Side-chain replacements in a minibinder against a COQ10 START domain protein

The target was the coenzyme Q-binding protein COQ10 START domain-containing protein from Pichiaceae.

Target sequence: MFLQRYNSLLLQTGCRSIFNLAKATGSLKGKSFQNYTIVKKFPYPQPLVYKLISRVDLYHEFIPYCTHSFITKHDDVGEPSIAGLRVGFQAFDEEFSCNLTCENPNLVIAESITHSLFSFLETEWKIKETVEGKSCVAELNLKYEFKSDLYNHVSSLFARKVANLMTKAFERRAFEVTHDSNLIKEYDIEA

Starting minibinder: SPRERLRQLADDFGEYSKEELLELIRRLGERGDEEFYRYYEFAMFLYDLLGAEEFVRILRAAVA

The two are predicted to dock like this:
Amino acid sequence: MFLQRYNSLLLQTGCRSIFNLAKATGSLKGKSFQNYTIVKKFPYPQPLVYKLISRVDLYHEFIPYCTHSFITKHDDVGEPSIAGLRVGFQAFDEEFSCNLTCENPNLVIAESITHSLFSFLETEWKIKETVEGKSCVAELNLKYEFKSDLYNHVSSLFARKVANLMTKAFERRAFEVTHDSNLIKEYDIEA
Amino acid sequence: SPRERLRQLADDFGEYSKEELLELIRRLGERGDEEFYRYYEFAMFLYDLLGAEEFVRILRAAVA
Repeated sequence: MFLQRYNSLLLQTGCRSIFNLAKATGSLKGKSFQNYTIVKKFPYPQPLVYKLISRVDLYHEFIPYCTHSFITKHDDVGEPSIAGLRVGFQAFDEEFSCNLTCENPNLVIAESITHSLFSFLETEWKIKETVEGKSCVAELNLKYEFKSDLYNHVSSLFARKVANLMTKAFERRAFEVTHDSNLIKEYDIEA
Repeated sequence: SPRERLRQLADDFGEYSKEELLELIRRLGERGDEEFYRYYEFAMFLYDLLGAEEFVRILRAAVA
């Protein structure tokens, strides 16, 4: 039964697909992509939240399945400008690199440079203070298109939930940083 | 069809244990069907990240 279903699965070809149909509807001019907006209120100072997001090199300490992360270049004012991370799960092992546009403390944009899975991947974090020194709101805009039609179809079911998990990971990290003097030093957060 | 593939994914992930799913994925890799291998690997990643019950629930709702 199990192996029989496996063989039947392999007879399936040409999952062409909902991706092509969505593209044919013309609802998106010139490009077929997924676009999601997540808004998260953080009961933490804007500068802290900015540091959590911009310090991609520290993601491996708290982002699920992130096995390695790094910053390879900084811009003229010392903010990250090229970064990447590695995601590992079972045999899945992918490295993603991106150009970063960082405007401390308001904005972090990541744009994919190289990838095996995506036609493009872009995130934009806009951070705005709500109570001075105490809280802020962060807006994540996620845009992507996988090379695989099947990946685009499946991911459209889960992208918002994954994005929400990421915002929760950042909030949990903010708590950890504010309760650990070693992390405060590592993020270079000074009064 | 895309809907039939999504339904098959929902059936496999709803019926089989994690160990059975990993074996299915291994066999897909051995047969050289790289696109289906990567498709099930991606699904397995989401299954583990979101939790089996939540992942399957969303899949089944999408094909209902």

All structures and binding effects were predicted by computation, and none was measured experimentally.

1. The binder replacements Asp12→Ile and Glu41→Thr left computed binding about the same. In helix 3, Glu41 had touched target Ala91 and hydrogen-bonded to the backbone of target Phe92, whereas threonine simply rested against Phe92. Ile12 in helix 1 gained a contact with target Thr13. The starting sequence remained the working design.

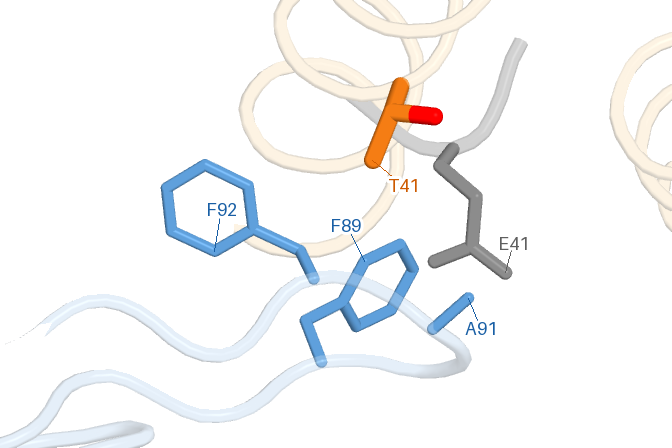
Glu41→Thr near target Phe89, Ala91 and Phe92, with the old side chain gray, the new one orange and target residues blue. These views use one predicted model apiece and draw its polar contacts as dashes; the text goes by what most predictions agree on, which may be fewer bonds.

2. Arg27→Met with Phe55→Gln was predicted to diminish binding greatly. The mutant could not be placed reliably on the target. Arg27 in helix 2 had only grazed target Asn7, while Phe55 in helix 4 had lain against target Phe158, so losing that aromatic pairing seemed the likelier cause.

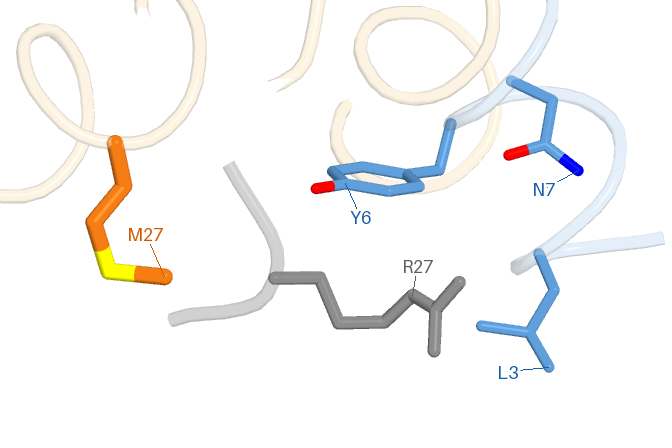
Arg27→Met, overlaid on the earlier pose, near target Leu3, Tyr6 and Asn7.

3. With Tyr16→Lys and Leu50→Val, computed binding went up. Leu50 in helix 3 had contacted target Phe158 and Leu165; the smaller valine met target Lys161 as the binder shifted. Loop position 16 made no lasting contact either way. The new seating may have helped, though neither replacement was tested alone. This mutant became the working design.

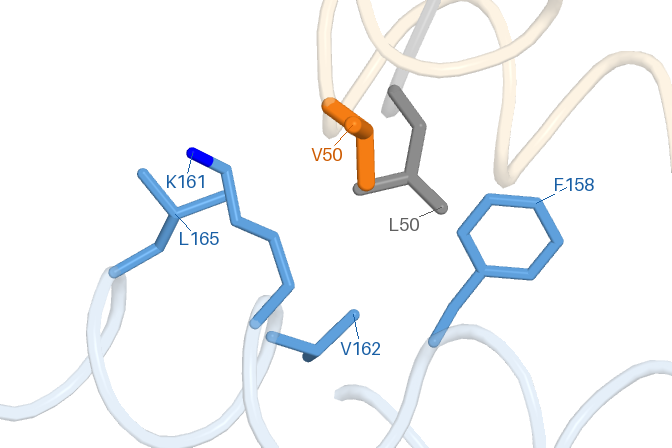
Leu50→Val near target Phe158, Lys161, Val162 and Leu165.

4. The helix 3 combination Arg38→Thr, Phe42→Tyr, Phe45→Thr and Asp48→Leu was computed to be unfavorable. Tyr42 added a hydrogen bond to target Ser155, but Leu48 gave up one to target Tyr65. Thr45 scarcely reached target Tyr65 and Phe89, which Phe45 had covered, suggesting that these rings preferred a large nonpolar partner.

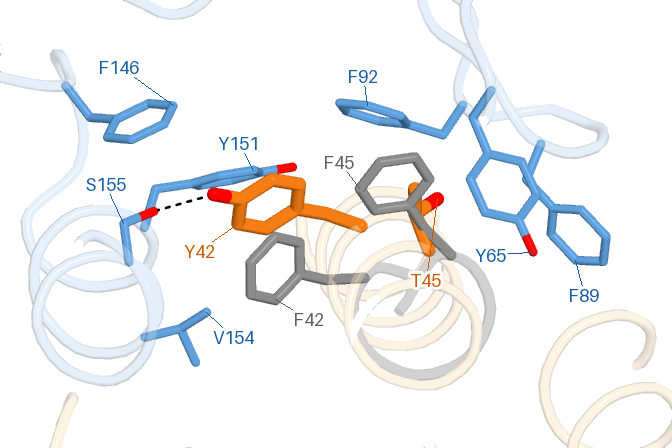
Phe42→Tyr and Phe45→Thr near target Tyr65, Phe89, Tyr151 and Ser155.

5. For Glu35→Arg, Arg38→Phe, Leu49→Phe and Phe55→Met, computed binding went down sharply. Phe49 kept leucine's contacts with target Pro64, Tyr65, Val162 and Leu165 and added Met166. However, the binder moved, its position 35 left target Leu150, and its Asp48 lost the hydrogen bond to Tyr65. Extra bulk at 49 may have contributed to the displacement.

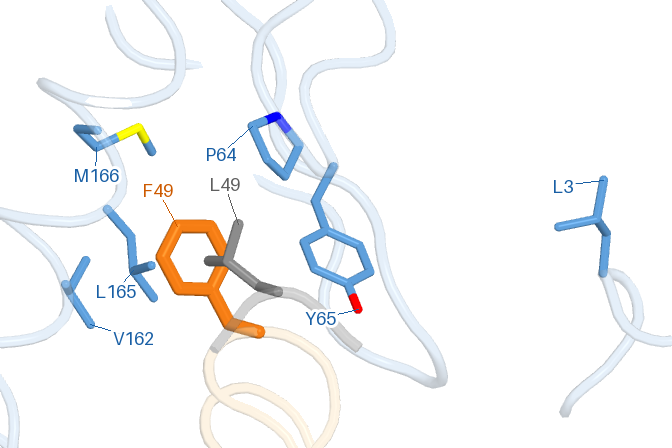
Leu49→Phe near target Pro64, Tyr65, Val162, Leu165 and Met166.

6. A mutant carrying Glu41→Asp, Phe42→Met, Val50→Arg and Phe55→Asp was computed to be highly unfavorable. No dependable binding arrangement emerged. Phe42 had nestled among target Phe146, Tyr151, Val154 and Ser155, Val50 beside target Lys161, and Phe55 against target Phe158. Removing rings while adding charge probably suited this largely hydrophobic surface poorly.

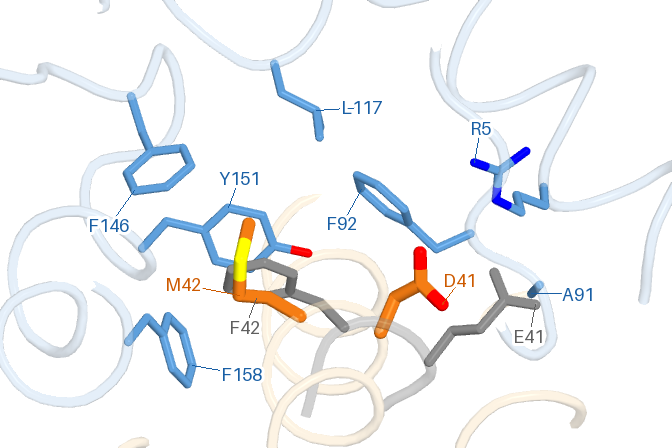
Phe42→Met and Glu41→Asp near target Ala91, Phe92, Phe146 and Tyr151.

7. Together, Tyr39→Phe, Glu41→Ala, Leu49→Ile and Ala62→Ser were predicted to boost binding. Phe39 in helix 3 retained target Leu150 and Val154 and added packing and a backbone hydrogen bond with Tyr151. Ser62 in helix 4 gained a hydrogen bond to target His153. Ala41 kept its neighbors, while Ile49 held only target Tyr65 and Val162. Binder Arg38 formed a salt bridge with target Glu94, perhaps helped by removal of the acid at 41. All four replacements entered the working design, their separate contributions unresolved.

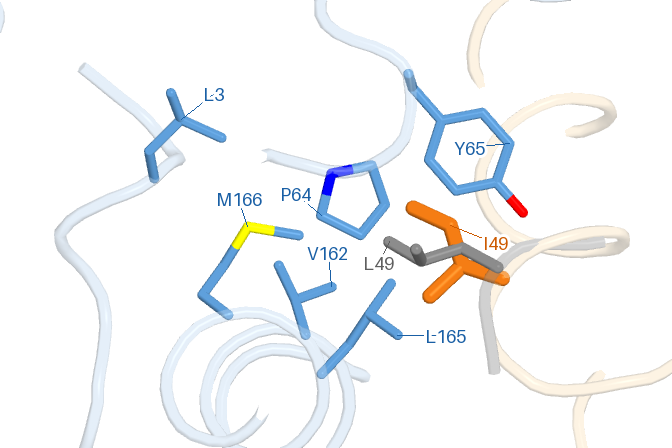
Leu49→Ile near target Pro64, Tyr65, Val162 and Leu165.

8. After Leu6→Ile, Leu9→Arg, Phe39→Gln and Val63→Ala, computed binding went down steeply. Gln39 preserved the backbone hydrogen bond but lost the ring's packing against target Leu150, Tyr151 and Val154. Arg9 in helix 1 met Leu150, and the binder shifted. Polar side chains were plausibly a poor match for this nonpolar patch.

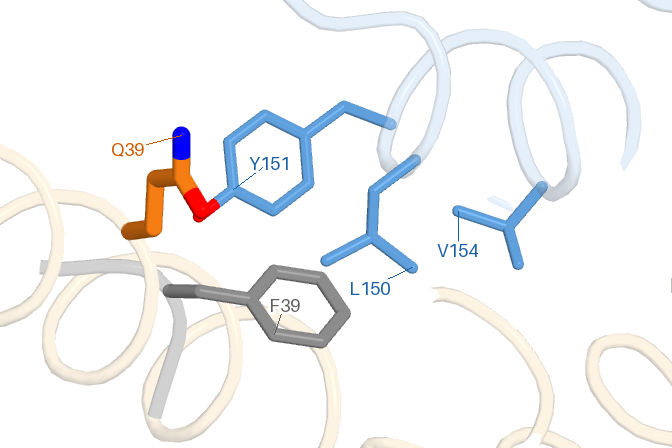
Phe39→Gln near target Leu150, Tyr151 and Val154.

9. Arg38→Tyr plus Val63→Phe was predicted to diminish binding. Tyr38 kept a backbone hydrogen bond to target Tyr151 but surrendered arginine's other target contacts: the Glu94 salt bridge, a hydrogen bond to Ser116 and packing with Leu117. Those losses probably dominated, since Val63 had merely brushed target His153.

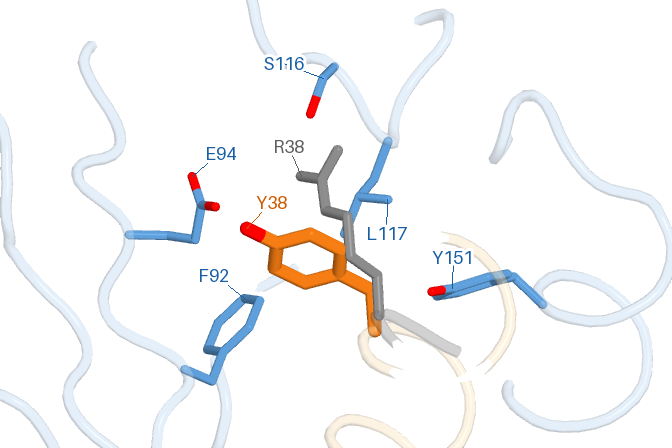
Arg38→Tyr near target Glu94, Ser116, Leu117 and Tyr151.

10. Combining Phe39→Met, Phe42→Met, Phe55→Val and Leu59→Phe was computed to be strongly unfavorable. The complex was too uncertain for new contacts to be read. The three original rings had covered target residues including Tyr151, Val154 and Phe158, and flexible or smaller side chains may have failed to reproduce their broad faces.

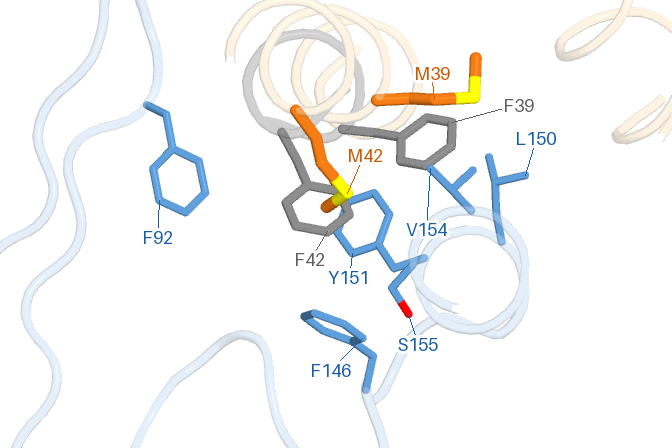
Phe42→Met and Phe39→Met near target Phe92, Phe146, Leu150, Tyr151 and Val154.

11. Phe39→Val and Leu59→Ile were predicted to diminish binding by a large margin. Val39 still touched target Leu150 and Tyr151 but lost Val154 and the backbone hydrogen bond, suggesting insufficient reach. Position 59 stayed marginal, while binder Phe45 and Ile49 parted from target Phe89 and Val162, respectively.

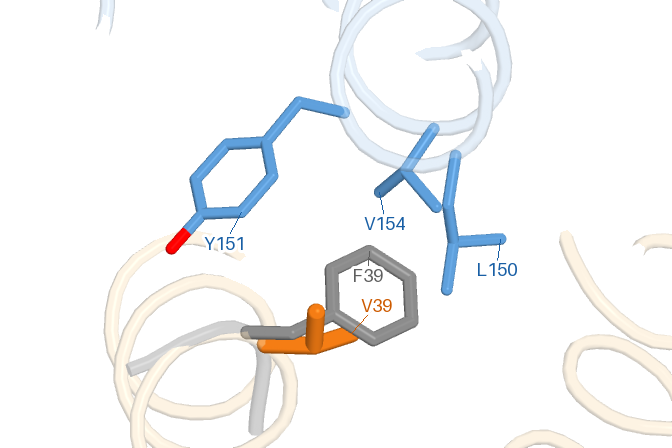
Phe39→Val near target Leu150, Tyr151 and Val154.

12. With Phe39→Leu and Ala41→Leu, computed binding went down. Like valine, Leu39 missed target Val154 and the hydrogen bond to Tyr151, hinting that hydrophobicity alone was not enough. Leu41 kept alanine's partners, but binder Arg38 lost its polar links to target Glu94 and Ser116, so either replacement could have been responsible.

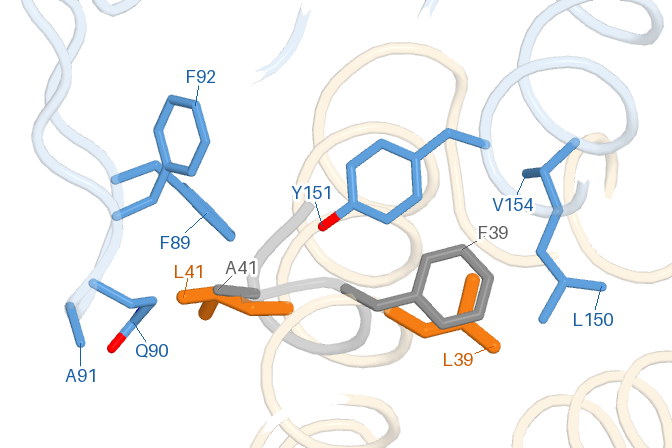
Phe39→Leu and Ala41→Leu near target Ala91, Phe92, Tyr151 and Val154.

13. Phe39→Trp with Asp48→Leu was computed to be roughly neutral. Trp39 preserved all of phenylalanine's contacts, consistent with a preference for an aromatic ring there. Leu48 stayed against target Tyr65 and Phe89 without aspartate's hydrogen bond, which appeared dispensable in this setting. The working design was unchanged.

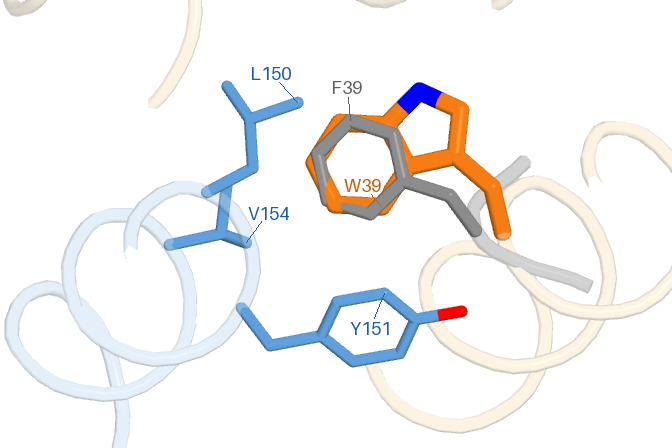
Phe39→Trp near target Leu150, Tyr151 and Val154.

14. The pair Pro2→Asn and Ile58→Ser was computed to be favorable. Asn2 in helix 1 settled against target Leu150, which proline had hardly reached. Ser58 in helix 4 kept target Phe158 but released Leu157, while binder Leu59 gained target Leu157 and binder Phe55 gained target Val154. The smaller side chain may have let its neighbors approach. Both replacements joined the working design.

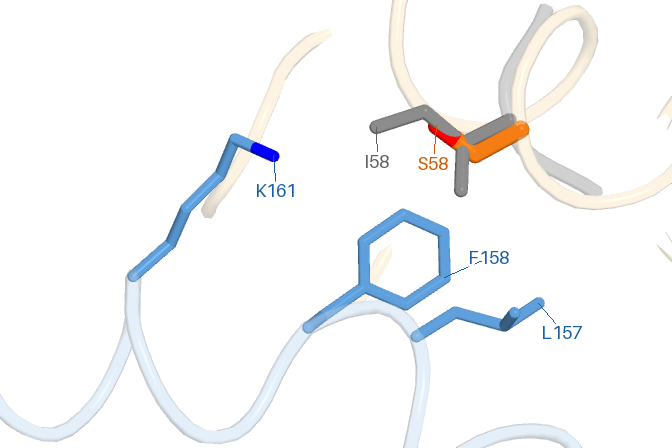
Ile58→Ser near target Leu157, Phe158 and Lys161.

15. Leu6→Tyr and Lys18→Thr were predicted to diminish binding. Tyr6 in helix 1 retained target Leu150 and His153, adding Val154 and a hydrogen bond to the Asp149 backbone. Thr18 in helix 2 lost only a glancing contact with target Phe89. The contacts did not explain the decline.

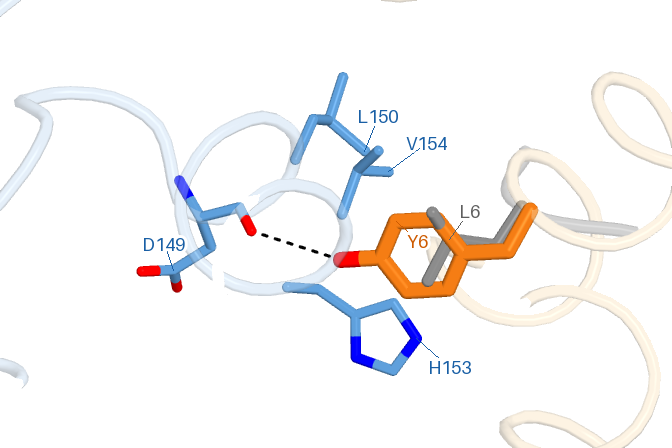
Leu6→Tyr near target Asp149, Leu150, His153 and Val154.

16. For Glu35→Val with Phe42→Arg, computed binding went far down. Arg42 formed a salt bridge with target Glu94 but abandoned Phe146 and Ser155, and binder Arg38 lost its hydrogen bond to target Ser116. Val35 only skimmed target Tyr151. The new charge pair apparently could not compensate for removing a ring from aromatic surroundings.

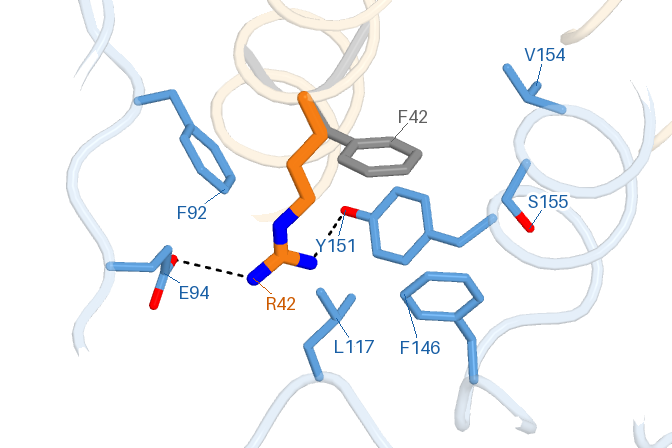
Phe42→Arg near target Phe92, Glu94, Phe146, Tyr151 and Ser155.

17. Phe45→Pro with Ser62→Ala was computed to be very unfavorable. Phe45 had spanned target Tyr65, Val87, Phe89 and Phe92, whereas proline reached only Phe89 and, lacking a backbone amide hydrogen, may have distorted helix 3. Ala62 also forfeited the hydrogen bond to target His153. Neither replacement was kept.

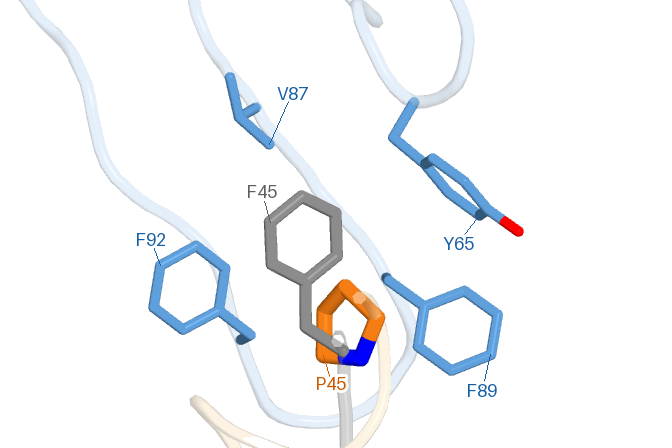
Phe45→Pro near target Tyr65, Val87, Phe89 and Phe92.

The best design overall was mutant 14, predicted to bind far better than the start, with a confidently modelled interface. It carried Pro2→Asn, Tyr16→Lys, Tyr39→Phe, Glu41→Ala, Leu49→Ile, Leu50→Val, Ile58→Ser and Ala62→Ser.

Final sequence: SNRERLRQLADDFGEKSKEELLELIRRLGERGDEEFYRFYAFAMFLYDIVGAEEFVRSLRASVA

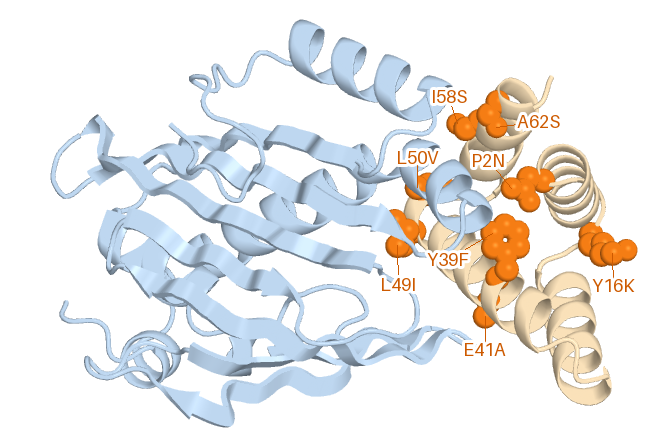
The final complex, with the target pale blue, the binder pale orange and side chains that differ from the start as orange spheres.

Because replacements always came in groups, the preferences at single positions remained inferences. The predictions favored an aromatic face on the binder: phenylalanine or tryptophan at 39 against target Leu150, Tyr151 and Val154, and phenylalanines at 42 against target Phe92, Phe146 and Tyr151, at 45 against target Tyr65 and Phe89, and at 55 against target Phe158. Around that face, they favored arginine at 38 for target Glu94 and Ser116, serine at 62 for target His153, aliphatic side chains at 6, 49 and 50, and small residues at 41 and 58. They disfavored exchanging the central rings for aliphatic, polar or charged side chains, placing proline within helix 3, and giving up Arg38, even when a mutant gained contacts elsewhere.